Engineer: What is the starting design, and how does it sit? It is a nanobody against the RNA-binding protein KhpA from an Acidobacteriota bacterium.

Target: MSRSRDVVEVIAQTLADRADNVTVAERDGGDVTHIELSTAGHDLGRMIGRQGRTAAAIRTLAELAESDERRVSVDIVDTP

Starting nanobody: EVQLVESGGGLVQAGGSLRLSCVASGIIDDDHVLAWYRQPPGNERDWVATIFLVVPIYADSVKGRFTVSRDNAKNTLYLQMNSLEPEDTATYYCWDLDNDIWGQGTLVTVSS

The two are predicted to dock like this:
């Protein structure tokens, strides 16, 4: 698992009502690390933040944590 | 209207320690991303460390030697630098991502 995935998970668990509400999956897309953050619908707003500022912060930290200088894509979605 | 002022730079021998401070003049929320960058002489600005909420992350070159922290009551971001090496010589800048504002920088020189 990548450092970027672990960073996204820690941040999301800190924001969520319960750490168990959060699932972070990673896929290797070659030059891009794909991270999907899934959370309960009532926590989704916390992950996005006012004017999307929290989502932008999560994406920034994920890219900074990527040691291979690969691009990082973070999708933030509602858990079905 | 937010201004960032770095301090704590100076000349230090290899193996030594310094603590940098970055004081913000405006109100910053807990959800602001705050970072340290550094610019070695004749080189590009390089990322050093970032903190968001209570989560710090570090560049590999400084991991285990540097510690970033924030004190929201004082509107201050800190960088504790231990085990300094000559390659750590740079002008150190703090950055507030949300406001896209940089400080003026503080020079750190690490001698052999």
């Amino acid at each position: 698992m990548s450092r970027s995935r672990d960073v996204v998970e820690v941040i999301a668990q800190t924001l969520a009502d319960r750490a168990d509400n959060v699932t972070v999956a990673e896929r290797d897309g070659g030059d891009v690390t794909h991270i999907e953050l899934s959370t309960a619908g009532h926590d989704l707003g916390r992950m996005i933040g006012r004017q999307g500022r929290t989502a932008a912060a999560i994406r920034t930290l994920a890219e900074l944590a990527e040691s291979d200088e690969r691009r990082v894509s973070v999708d933030i979605v509602d858990t079905p | 209207e937010v201004q960032l002022v770095e301090s704590g730079g100076g000349l230090v021998q290899a193996g030594g320690s310094l603590r940098l401070s970055c004081v913000a003049s405006g109100i910053i929320d807990d959800d602001h991303v705050l970072a340290w960058y550094r610019q070695p002489p004749g080189n590009e600005r390089d990322w050093v460390a970032t903190i968001f909420l209570v989560v710090p992350i570090y560049a590999d070159s400084v991991k285990g030697r540097f510690t970033v922290s924030r004190d929201n009551a004082k509107n201050t971001l800190y960088l504790q630098m231990n085990s300094l090496e000559p390659e750590d010589t740079a002008t150190y800048y703090c950055w507030d991502l949300d406001n896209d504002i940089w400080g003026q920088g503080t020079l750190v020189t690490v001698s052999s």

Analyst: The structures and binding outcomes here are all computed, not measured. Numbering is sequential along each chain, not an antibody scheme.

The binder covers a helical, largely hydrophobic face, mainly with CDR2 residues T50, F52, L53, V55 and I57. CDR1's V33 rests on target A57 and L61, and framework W47 on target L64. Target R3 forms a salt bridge with binder D60 and a hydrogen bond with the backbone of Y58, but also lies near the binder's like-charged K63.

Engineer: What does L53F do? Binder L53 rests on target L15.

Analyst: Computed binding goes down, and no reliable pose emerges. Phenylalanine keeps the hydrophobic character, so its broad, rigid ring may be the difficulty.

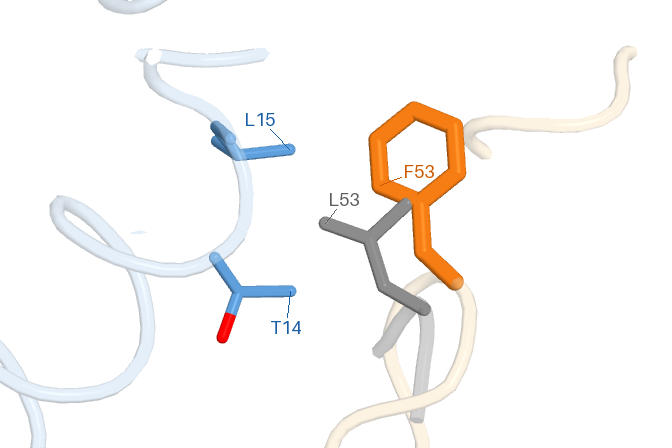
L53F beside target T14 and L15, with the old side chain gray, the new one orange and target residues blue. Only one of the repeated predictions is pictured each time, with dashes for its possible hydrogen bonds; only those that persist from model to model count as bonds in the text.

Engineer: And I57S/D98K? I57 packs against target V7, L61 and L64, while D98 in CDR3 grazes target R53.

Analyst: Computed binding drops sharply, leaving the placement uncertain. Serine gives up nonpolar surface and lysine brings positive charge toward an arginine, so either could be responsible.

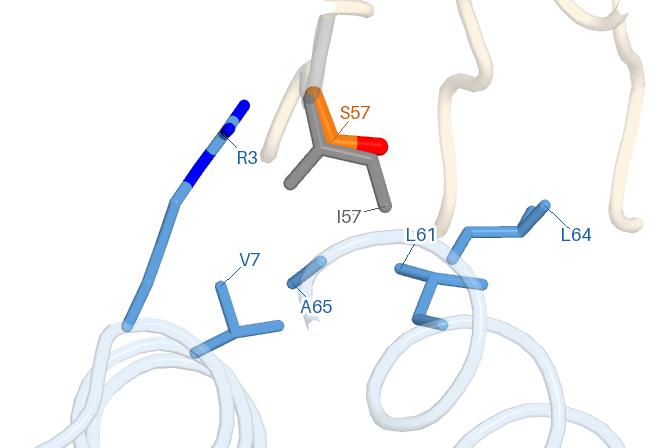
I57S overlaid on the earlier pose, with target R3, V7, L61, L64 and A65.

Engineer: What about F52N/L53T/L97I? F52 touches target I11, T54, A57 and L61, L53 meets L15, and L97 in CDR3 brushes T60.

Analyst: This variant takes computed binding far down and has no dependable pose. Shrinking two hydrophobic contacts into polar side chains is a plausible cause, though the three substitutions cannot be separated.

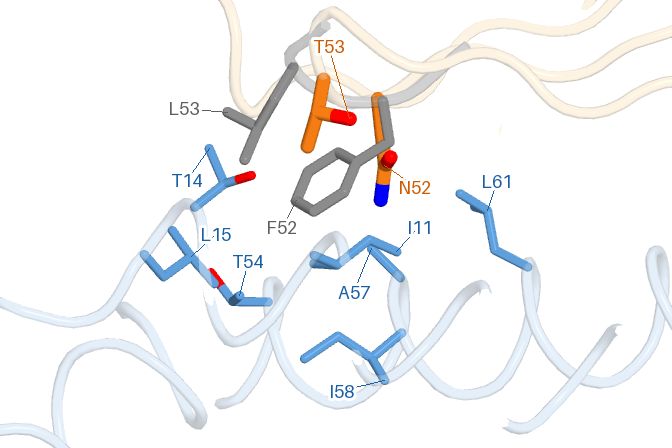
F52N and L53T overlaid on the earlier pose, among target I11, T14, L15, T54, A57, I58 and L61.

Engineer: How does L97Q fare, at that same light contact with target T60?

Analyst: Computed binding goes up, making this the running best. Q97 hydrogen-bonds to T60, and binder D31 gains a salt bridge with target R53. The amide probably suits threonine's hydroxyl, which a hydrocarbon side chain cannot pair with.

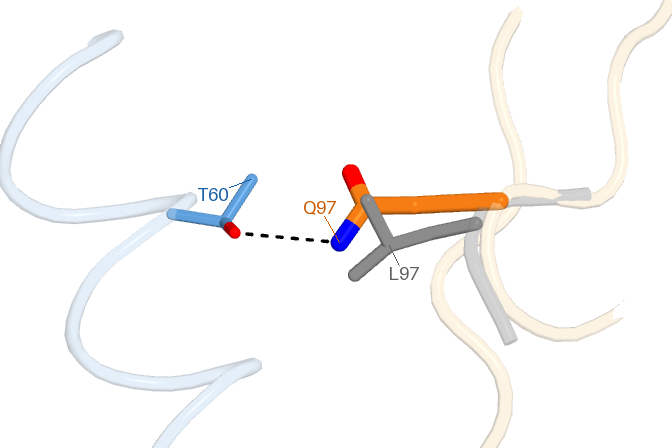
L97Q beside target T60.

Engineer: Keeping Q97, what does L53G/V54G/V55L do? L53 contacts target L15, V54 skims T14, and V55 now lies against I11 and L61.

Analyst: There is a large fall in computed binding, and the binder's position is unresolved. Two glycines remove packing and may loosen CDR2, although the larger L55 could also contribute.

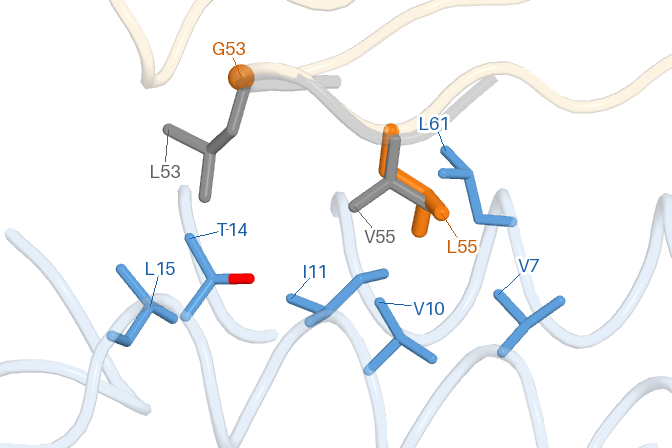
V55L and L53G overlaid on the earlier pose, with target V7, V10, I11, T14, L15 and L61.

Engineer: Take F52Y/V54I/I57L. F52 meets target I11, T54, A57 and L61, V54 is just within reach of T14, and I57 now touches V7, L61 and A65.

Analyst: Computed binding goes up substantially, and all three join the running best. Y52 retains I11, A57 and L61, I54 reaches V10, and L57 covers L61, L64 and A65. Binder V55 loses target I11, and the D60 salt bridge with R3 disappears. These modest changes in shape may fit the helices better, but none can be credited alone.

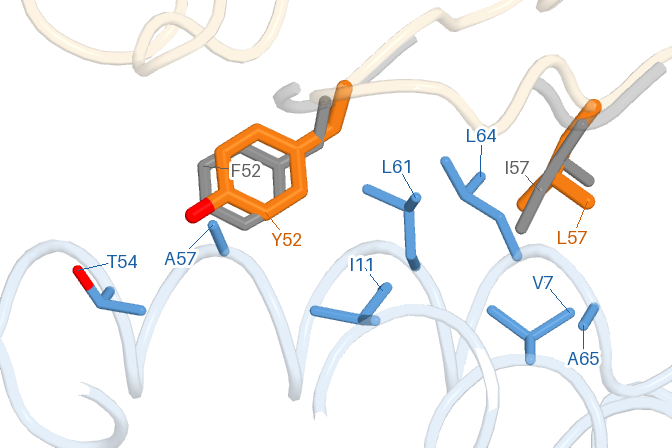
I57L and F52Y among target V7, I11, T54, A57, L61, L64 and A65.

Engineer: From there, what about L53V/I54L? The old residues rest on target L15 and V10, respectively.

Analyst: Down goes computed binding. V53 touches T14 instead of L15, and L54 has no lasting contact. Binder V55 trades target L61 for I11, T50 picks up L61, and D60 pairs with R3 again. Those gains apparently do not make up for the lost packing.

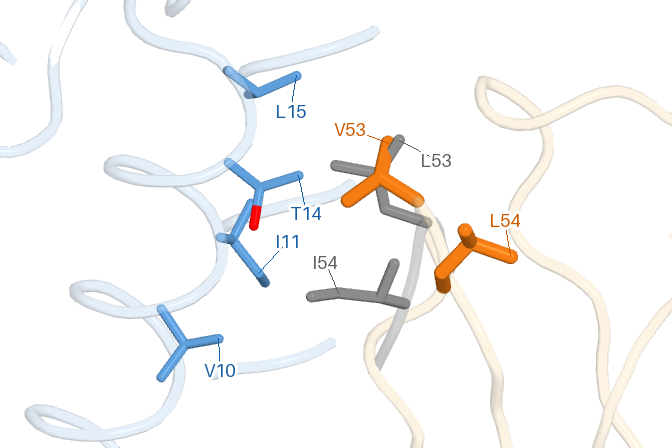
L53V and I54L near target V10, I11, T14 and L15.

Engineer: And Y52P? The tyrosine lies across target I11, A57 and L61.

Analyst: Computed binding falls a long way, with no trustworthy pose. Proline removes an aromatic ring spanning two helices and constrains the backbone, and both changes probably matter.

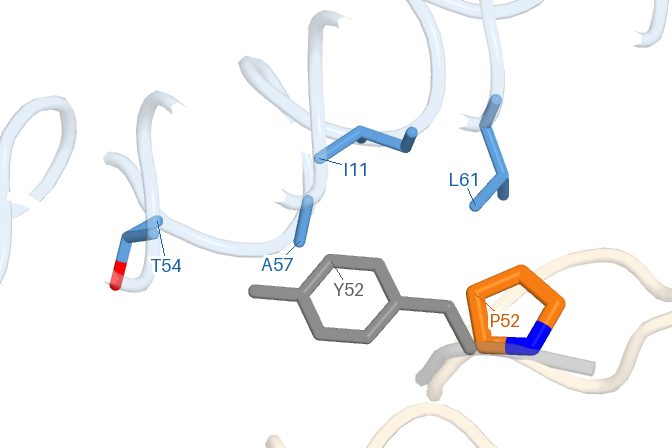
Y52P overlaid on the earlier pose, with target I11, T54, A57 and L61.

Engineer: What happens with Y52F/Q97L? Y52 has those three contacts, and Q97 both packs against and hydrogen-bonds to target T60.

Analyst: Restoring these two starting residues sends computed binding far down. F52 keeps the ring's contacts and adds T54, and L97 still touches T60, but the hydrogen bond is gone and binder I54 loses target V10. This fits the earlier gain from glutamine, while leaving the role of tyrosine's hydroxyl open.

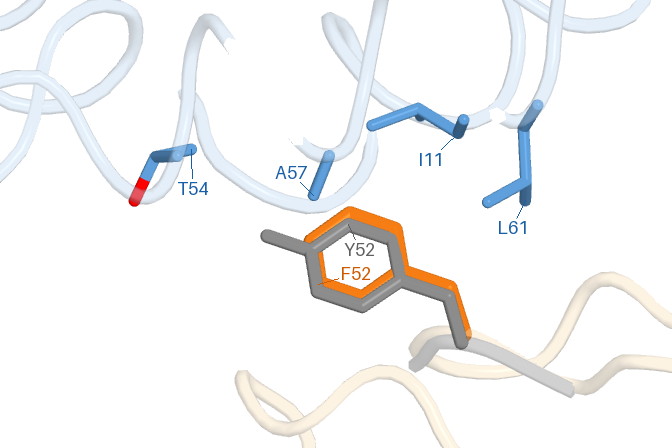
Y52F among target I11, T54, A57 and L61.

Engineer: How about L57P, where leucine covers target L61, L64 and A65?

Analyst: Computed binding goes down steeply, and the pose is uncertain. Proline has less reach and no backbone NH, so it may disturb both the packing and the end of CDR2.

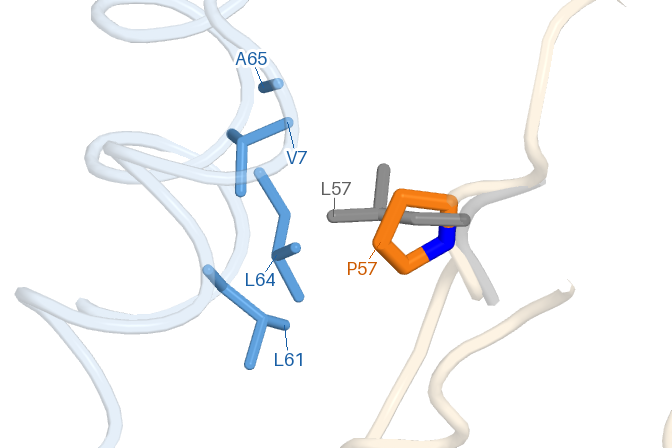
L57P overlaid on the earlier pose, with target V7, L61, L64 and A65.

Engineer: In CDR1, what does D31N/V33A do? D31 now only grazes target T54, and V33 sits against A57 and L61.

Analyst: The result is a large drop in computed binding. N31 makes no persistent contact, and A33 scarcely reaches A57. Trimming valine likely leaves a gap beside L61, though losing aspartate's charge may count too.

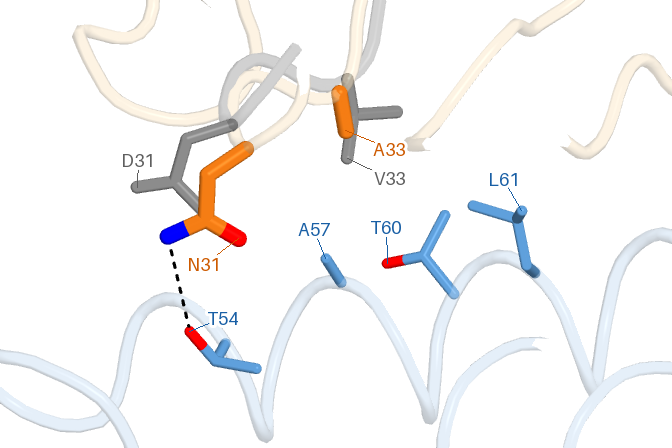
V33A and D31N near target T54, A57, T60 and L61.

Engineer: And L57M, again at the contact with target L61, L64 and A65?

Analyst: Computed binding goes down. M57 holds on to L64 and A65 but loses L61, suggesting that a flexible, unbranched chain fills this spot less well.

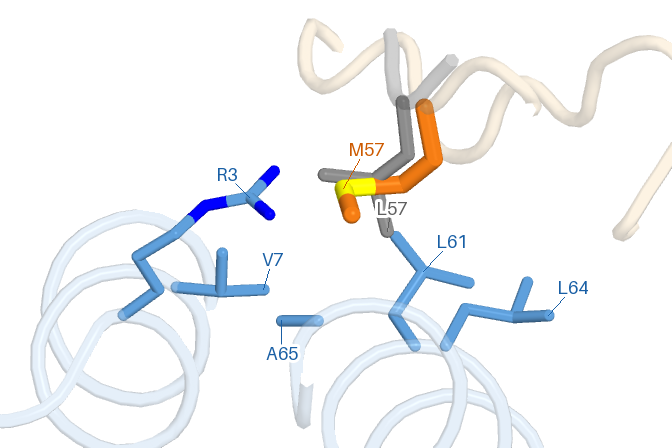
L57M with target R3, V7, L61, L64 and A65.

Engineer: What if that leucine changes through L57H?

Analyst: Computed binding sinks far below the running best, without a reliable placement. A flat, polar ring is probably a poor match for these aliphatic side chains.

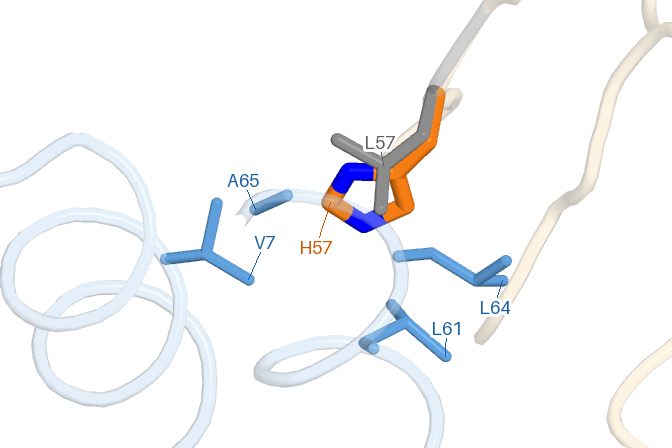
L57H overlaid on the earlier pose, with target V7, L61, L64 and A65.

Engineer: Consider D31R/I54V/V55E. D31 brushes target T54, I54 meets V10, and V55 touches V10 and L61.

Analyst: Computed binding drops heavily, and no convincing pose remains. Glutamate would put charge against hydrophobic residues, arginine might repel target R53, and valine shortens position 54. Their shares are unknown.

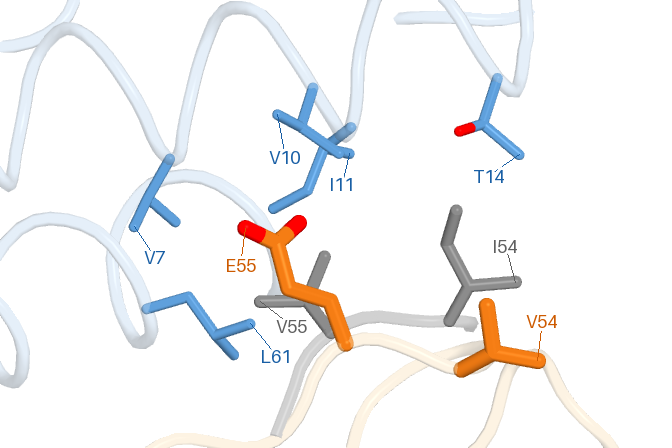
V55E and I54V overlaid on the earlier pose, with target V7, V10, I11, T14 and L61.

Engineer: What does I54F do to the contact with target V10?

Analyst: It takes computed binding down. F54 finds no stable partner, although binder D60 regains its salt bridge with target R3. Leucine also missed V10, so isoleucine's particular shape seems more useful here than bulk.

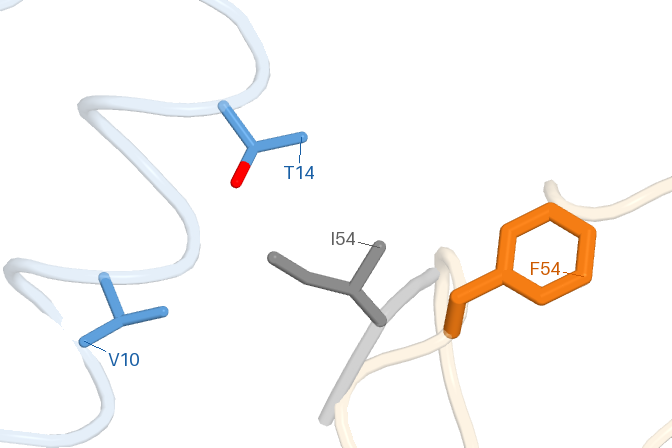
I54F near target V10 and T14.

Engineer: And P56T/D98N? P56 in CDR2 has no regular contact with the target, and D98 only skims R53.

Analyst: Computed binding goes up, and this variant becomes the running best. T56 still has no regular contact, and N98 remains marginal against R53, so the contacts do not explain the gain.

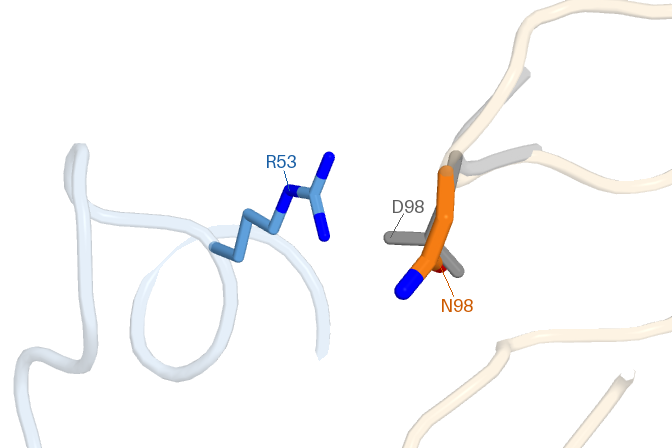
D98N beside target R53.

Engineer: On that background, what about L57R/N98Y? L57 covers target L61, L64 and A65, and N98 lightly touches R53.

Analyst: Computed binding goes far down, and the pose becomes doubtful. Arginine's charge on the hydrophobic patch is a likely cause, in keeping with histidine's result, but tyrosine may contribute.

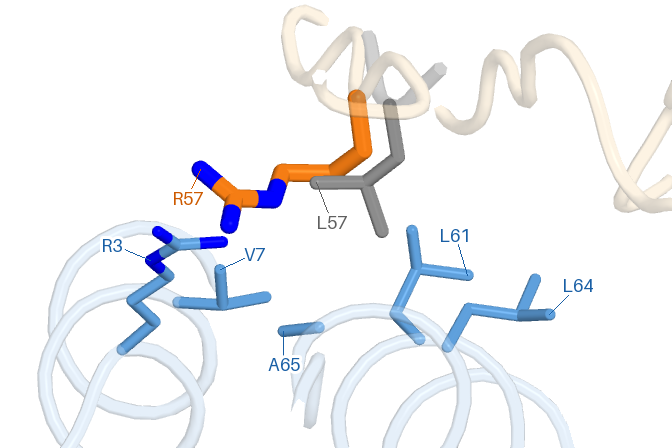
L57R overlaid on the earlier pose, with target R3, V7, L61, L64 and A65.

Engineer: Which design comes out best overall?

Analyst: The one carrying F52Y/V54I/P56T/I57L/L97Q/D98N. Its computed binding is far above the start's, and its interface is predicted with confidence.

Final nanobody: EVQLVESGGGLVQAGGSLRLSCVASGIIDDDHVLAWYRQPPGNERDWVATIYLIVTLYADSVKGRFTVSRDNAKNTLYLQMNSLEPEDTATYYCWDQNNDIWGQGTLVTVSS

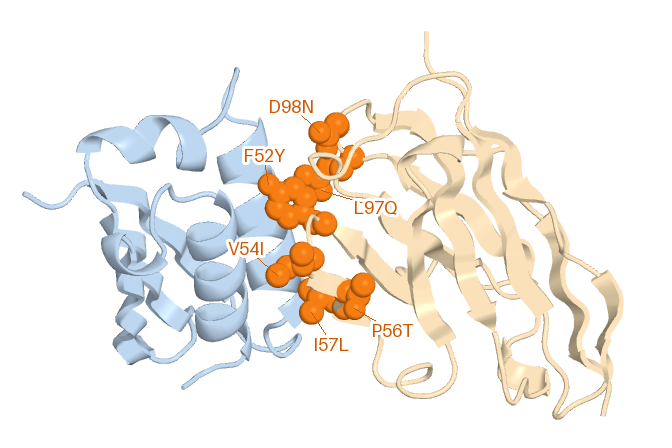
The whole final complex, with the target pale blue, the binder pale orange and side chains that differ from the start as orange spheres.

Engineer: So what does this target want from a binder?

Analyst: The predictions favor closely fitted hydrophobic side chains around target L61, which binder V33, T50, Y52, V55 and L57 all touch. They favor an aromatic ring at 52 spanning target I11, A57 and L61, and a branched aliphatic residue at 57, with leucine also covering L64 and A65. Binder L53 on target L15, I54 on V10 and W47 on L64 complete the patch. Beside it, they favor glutamine at 97 to hydrogen-bond with target T60. T56 and N98 are favored as a pair for unclear reasons, while the salt bridge to target R3 appears dispensable.

They disfavor proline at 52 or 57, polar or charged replacements in the hydrophobic patch, and phenylalanine at 53 or 54. Variants that shrink 33 or 53 also lose computed binding, though always alongside other substitutions.